Side-chain changes in a minibinder against CheY

The target was the chemotaxis protein CheY from Sporocytophaga.

Target sequence: MEKVNCVLLVDDDEISNYLSERVIKKLEFSNKVKKSTNGEEALLYLAKHCCTFDDIYFPELILLDNNMPEMTGIEFLESLKAMNISTQDRMKVVVLTATANPKEEARMKELGISGFLTKPLTEEKLLEVVSTI

Starting binder sequence: SRLASIESLFRRAEALRDGNPAVGPRLSGKLDRARAAYDQVRAEVRPEDPEWDDFHNFHNRELPKLIADMRRAIRRAAQ

Co-folded model of the target and the binder:
Amino acid sequence: MEKVNCVLLVDDDEISNYLSERVIKKLEFSNKVKKSTNGEEALLYLAKHCCTFDDIYFPELILLDNNMPEMTGIEFLESLKAMNISTQDRMKVVVLTATANPKEEARMKELGISGFLTKPLTEEKLLEVVSTI
Amino acid sequence: SRLASIESLFRRAEALRDGNPAVGPRLSGKLDRARAAYDQVRAEVRPEDPEWDDFHNFHNRELPKLIADMRRAIRRAAQ
């Protein structure tokens, strides 16, 4: 996967977002990192940026936590699928979470995630997952 | 120094957690992750690095918020 214009971090944990942004910057993987602390905010961001031809804010990679208050990662994935975004094949969703049981992981895979990682994000984890997507 | 200030905030947060079961596993886990992140990054960042100010500003901002959350949890349990 080549260098991207934007990575969207969807996680209510500011420490995880800080570490993930630091990894992305060290690898020079993205021009921009957008942080959203809840799923609803992230869906609004996607609705704004998914349908314009100016794609410098379009997140080609989304790092998604499942364990968020109000809207879980699974609920986020369900809502994203319902949006039926025409550019969705340009968007890769990778789950980054502290824990998930096998049923949750299987459900997320059914919803079309491109990868599944445990926290914290590391340079090795990011390089590995982007090499397979 | 700024490292000594952040370490003081960690000691305060850790004392609150250790003395109060009402803090609970969510906030305790958040403290553990914050400490691990701090230890990892402080080993890598030097005063001449562009990250130096960002590293210190992040922890000086986030640790007081975590301490405040812990204190709220303790107060709710006392009701």

All structures here were modeled, and every effect on binding is a computed estimate that has not been tested by experiment.

The first step combined V45R and E51I in a binder loop, and the predicted outcome was much looser binding than the start. Val45 had grazed the target's Arg22, and Glu51 had rested against that arginine and formed a salt bridge with it. The variant could not be placed reliably on the target. Removing an acid and adding a positive charge near an arginine could each have hurt. The start remained the reference, the best design so far.

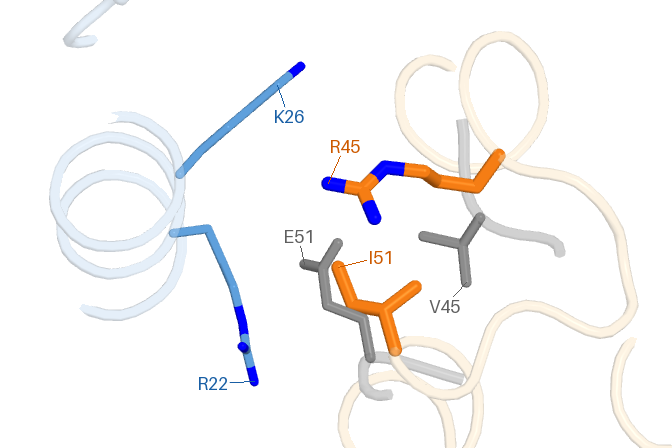
V45R and E51I near the target's Arg22 and Lys26, with old side chains in gray, new ones in orange and target residues in blue. The close-ups each come from a single predicted structure, whose polar contacts are dashed; the description keeps to bonds found in a majority of the models.

Engineered into the binder's second helix, R26E tightened predicted binding. Neither Arg26 nor Glu26 kept a steady contact with the target, so the contacts did not explain the gain. This variant became the reference.

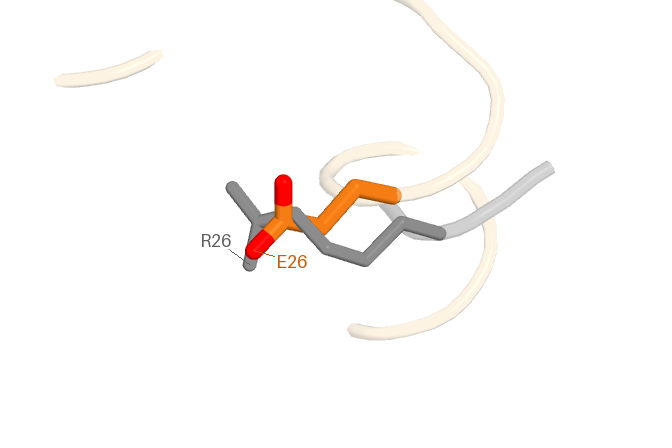
R26E, with no target residue close enough to be drawn.

Together, E51D in the loop and E62Y in the third helix appeared beneficial to modeled binding. The shorter Asp51 no longer lay against the target's Arg22 but kept the salt bridge. Glu62 had sat against the target's Glu14, acid beside acid, whereas Tyr62 covered both Glu14 and Ile15, and the binder's Lys65 gained a salt bridge to Glu14. Relief of charge repulsion was a plausible cause, though this step did not separate the changes. Both were carried forward.

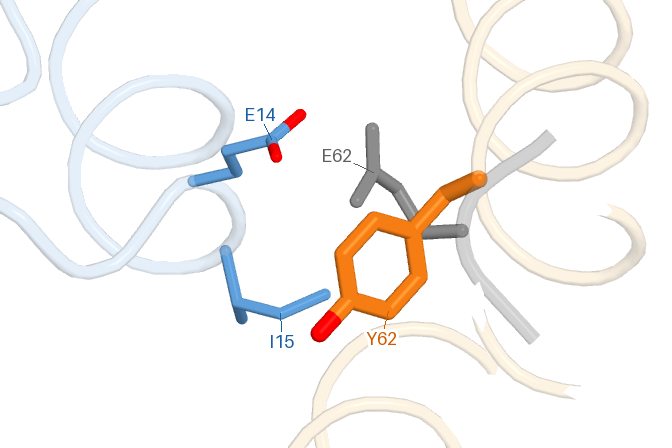
E62Y beside the target's Glu14 and Ile15.

The variant with V41D in the second helix and F58I in the third was predicted to engage the target far less strongly than the reference. Val41 had leaned on the target's Arg22; Asp41 formed a salt bridge with it and met Tyr18 with a hydrogen bond. Ile58 kept the phenylalanine's contacts with the target's Glu14 and Tyr18 but lost Ile15. Elsewhere, the binder's Tyr62 gained a hydrogen bond to the target's Asp13, while its Asp51 lost the bridge to Arg22. The new polar contacts apparently did not repay the losses, and neither change was kept.

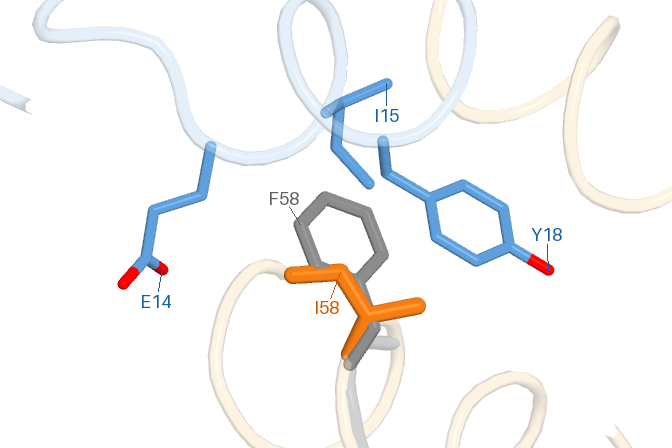
F58I with the target's Glu14, Ile15 and Tyr18, the old binder superimposed on the new placement.

Carrying Q40E in the second helix, the binder was expected to attach less firmly. Gln40 had brushed the target's Leu19, and Glu40 found no lasting partner. A charge is costly to strip of water, which may have made it a poor neighbor for leucine. Gln40 stayed.

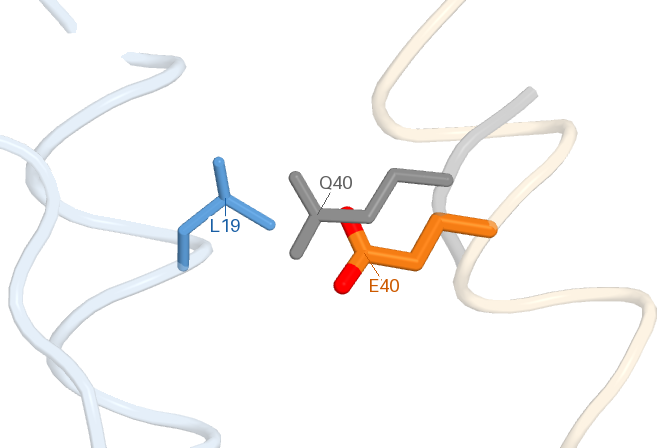
Q40E near the target's Leu19.

For V45Y in the loop, the computed outcome was much looser binding than the reference. Where valine had only skimmed the target's Arg22, tyrosine lay against it and made a hydrogen bond. These added contacts did not account for the loss, and the change was dropped.

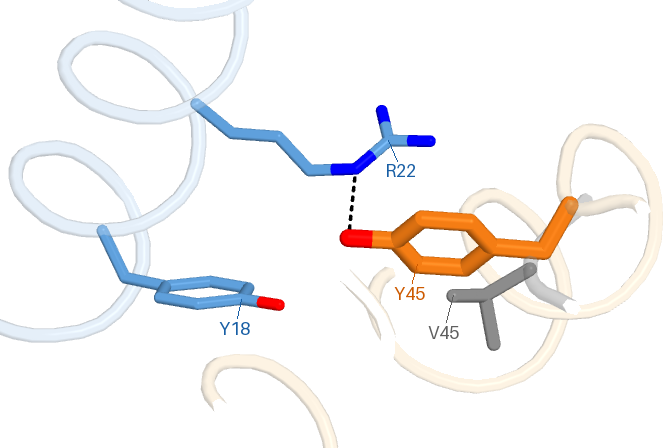
V45Y with the target's Tyr18 and Arg22.

Introduced together into the third helix, Y62K and K65L greatly loosened predicted binding. Tyr62 had covered the target's Glu14 and Ile15, and Lys65 had paired with Glu14. With both replaced, no dependable bound arrangement emerged. A lysine at position 62 seemingly could not stand in for both the ring and the original charge, and the reference stood.

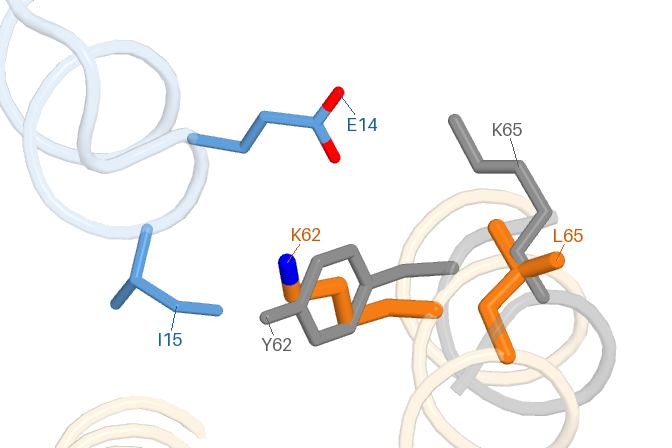
Y62K and K65L with the target's Glu14 and Ile15.

F58W, also in the third helix, appeared detrimental to modeled binding. Tryptophan met the same target residues as phenylalanine, namely Glu14, Ile15 and Tyr18, so the contacts offered no clear reason. The larger ring may simply have fitted less well. Phe58 was retained.

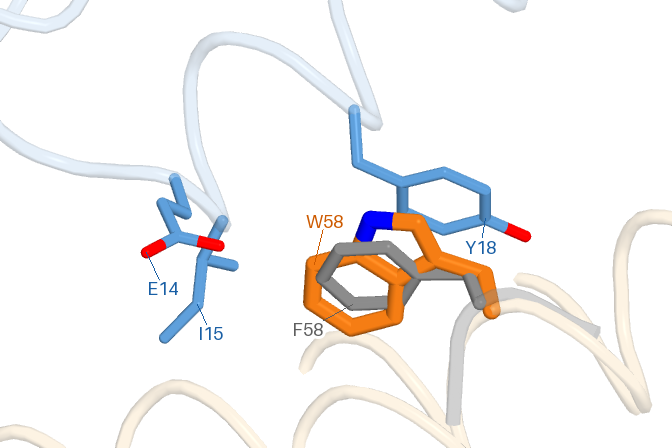
F58W against the target's Glu14, Ile15 and Tyr18.

The H59F variant, changed one residue further along, was predicted to engage the target more strongly than the reference. His59 had hardly reached the target's Tyr18, whereas Phe59 settled against it. A nonpolar aromatic ring probably made a better partner for the tyrosine than the smaller, more polar histidine. This variant became the reference.

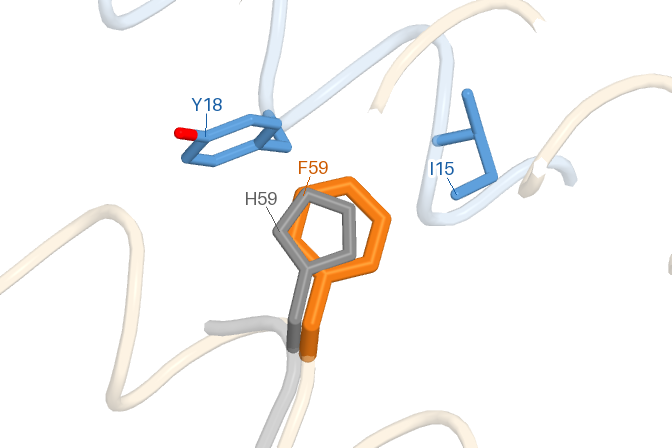
H59F with the target's Ile15 and Tyr18.

With Y62E, which restored the starting residue, the binder was expected to hold on less firmly. Tyrosine's coverage of the target's Glu14 and Ile15 shrank to a glancing contact with Glu14. The binder also lost the salt bridges from its Lys65 to Glu14 and from its Asp54 to the target's Lys25. Because Asp51 stayed in place, this step showed that Tyr62 mattered in its own right, probably by supplying a ring without a repelling charge. Tyr62 stayed.

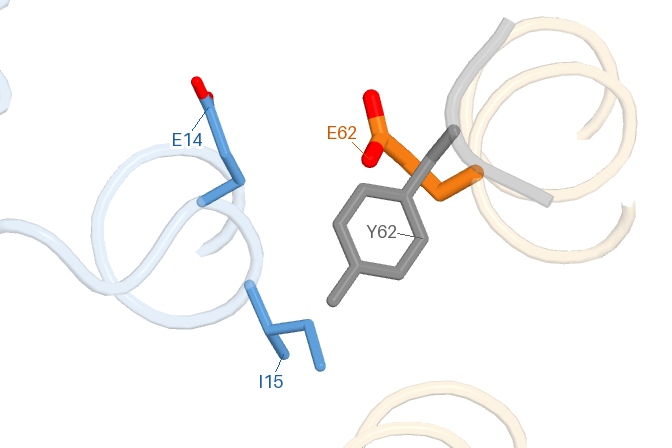
Y62E beside the target's Glu14 and Ile15.

A37M, in the second helix, gave a binder predicted to be far looser than the reference. Ala37 had sat against the target's Leu19, and methionine reached Ile15 as well. However, the binder's Phe59 moved from the target's Tyr18 to Ile15, and its Asp54 lost the bridge to Lys25. The longer side chain may have pushed the binder out of its close fit, and it was not kept.

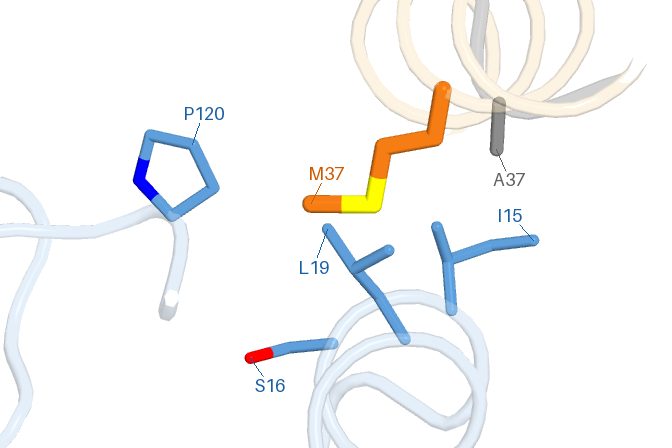
A37M among the target's Ile15, Ser16, Leu19 and Pro120.

Built into the reference, Q40N and F59I sharply loosened computed binding. The light contact at position 40 moved from the target's Leu19 to Arg22, and Ile59 left Tyr18 and only grazed Ile15. The binder's Val41 and Glu44 lost their hold on Arg22, as did its Asp54 on Lys25. Meanwhile its Lys30 met the target's Asp13, and its Glu26 and Arg33 approached like charges, the target's Asp12 and Lys119 respectively. This suggested that the whole binder had shifted, though neither change alone could be blamed. Both were dropped.

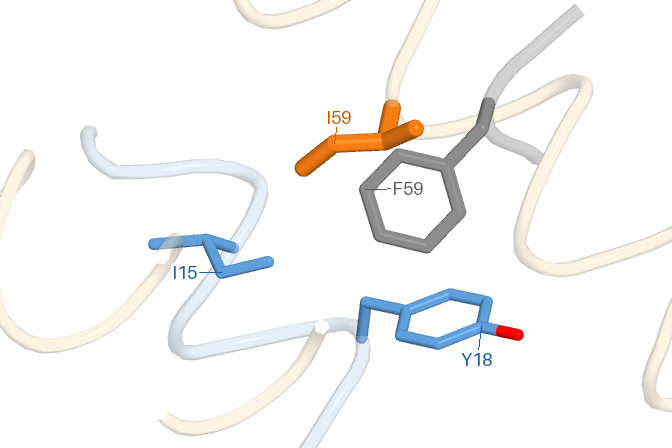
F59I with the target's Ile15 and Tyr18.

F59M alone appeared strongly detrimental to predicted binding. Like isoleucine, methionine gave up the target's Tyr18 for a faint touch on Ile15. The binder's Asp51 and Asp54 lost their bridges to Arg22 and Lys25, and its Ala37 replaced its Ala34 against Ile15. Its Lys30 paired with the target's Asp12, but its Glu26 also drew near that acid. A flat, nonpolar ring at position 59 seemed to help seat the binder, and Phe59 remained.

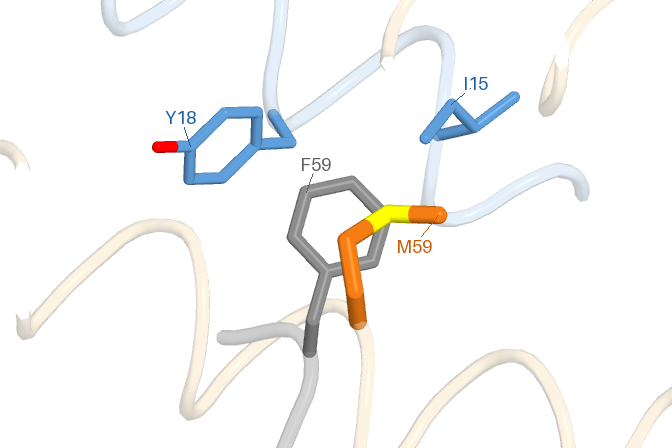
F59M with the target's Ile15 and Tyr18.

The E44Q variant, changed in the second helix, was modeled to engage the target about as strongly as the reference. The salt bridge to the target's Arg22 became a hydrogen bond. A neutral polar partner apparently sufficed, perhaps because the binder's Asp51 still supplied a countercharge. The reference kept Glu44.

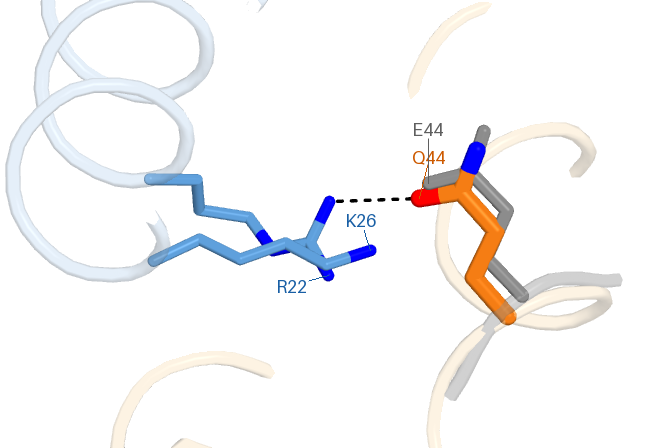
E44Q near the target's Arg22 and Lys26.

Carrying V41M, the binder was expected to attach far less firmly. Methionine kept valine's contact with the target's Arg22 and extended to Tyr18, while the binder's Phe59 left Tyr18 for Ile15. The bridges from the binder's Glu44 to Arg22 and Asp54 to Lys25 disappeared, and its Lys30 again paired with the target's Asp12, with Glu26 close by. As at position 37, extra bulk seemed to displace better contacts. Val41 stayed.

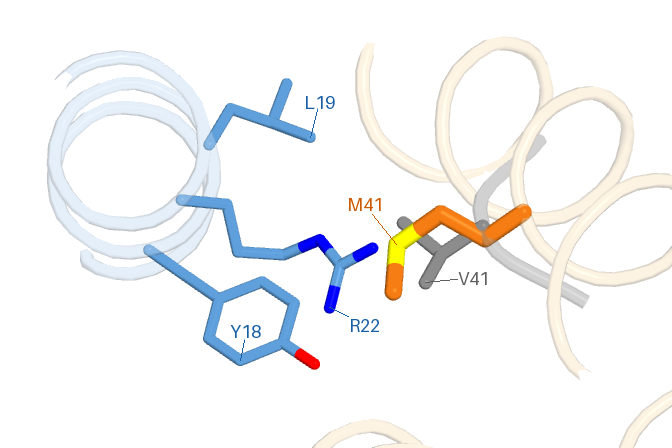
V41M with the target's Tyr18, Leu19 and Arg22.

For R33Y in the second helix, the predicted outcome was looser binding than the reference. Arg33 had formed a salt bridge with the target's Asp13, whereas tyrosine spread over Asp13, Ile15, Ser16 and Leu19. The broader contact apparently did not make up for the lost charge pair, and the change was set aside.

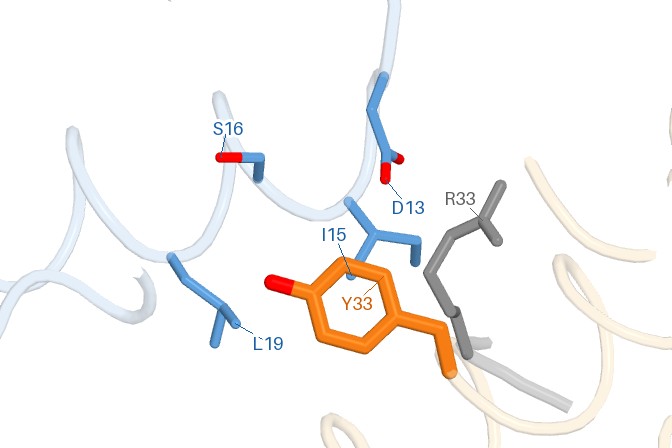
R33Y with the target's Asp13, Ile15, Ser16 and Leu19.

The best design overall carried R26E, E51D, H59F and E62Y. It was predicted to bind far better than the start, with a confidently modeled interface.

Final binder sequence: SRLASIESLFRRAEALRDGNPAVGPELSGKLDRARAAYDQVRAEVRPEDPDWDDFHNFFNRYLPKLIADMRRAIRRAAQ

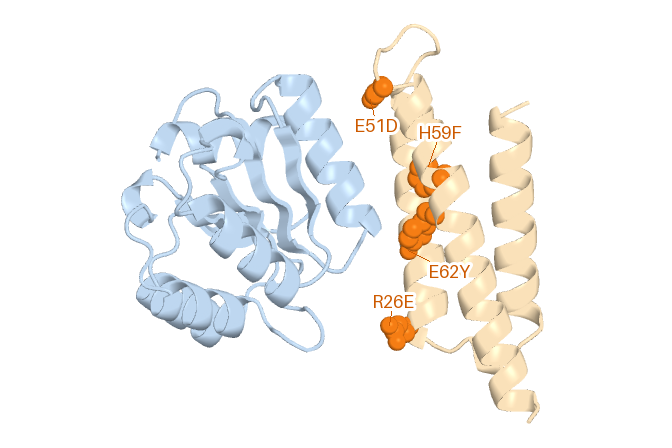
The whole final complex, with the target in pale blue, the binder in pale orange and the side chains changed by R26E, E51D, H59F and E62Y as orange spheres.

The predictions favored a binder that covered the target's helical stretch of Glu14, Ile15, Tyr18 and Leu19 with aromatic rings from one helix and small side chains from another. On the binder's third helix, Phe58 lay across Glu14, Ile15 and Tyr18, Phe59 against Tyr18, and Tyr62 over Glu14 and Ile15. On its second helix, Ala34, Ala37 and Val41 fitted against the target's Ile15, Leu19 and Arg22 respectively, although Ala34 was never varied.

Around that core, the favored design matched the target's charges. The binder offered Arg33 to Asp13, Lys65 to Glu14, Glu44 and Asp51 to Arg22, and Asp54 to Lys25. Glutamine served about equally at position 44, while positions 51, 54 and 65 were never tested alone. Glutamate was preferred to arginine at binder position 26 without any steady contact.

The predictions argued against an acid at binder position 40 or 62, methionine at 37 or 41, tyrosine at 33 or 45, tryptophan at 58, and loss of the ring at 59. Extra contacts at a single position often accompanied weaker predicted binding, so the models favored side chains that kept Phe59 on the target's Tyr18 and left the surrounding salt bridges in place.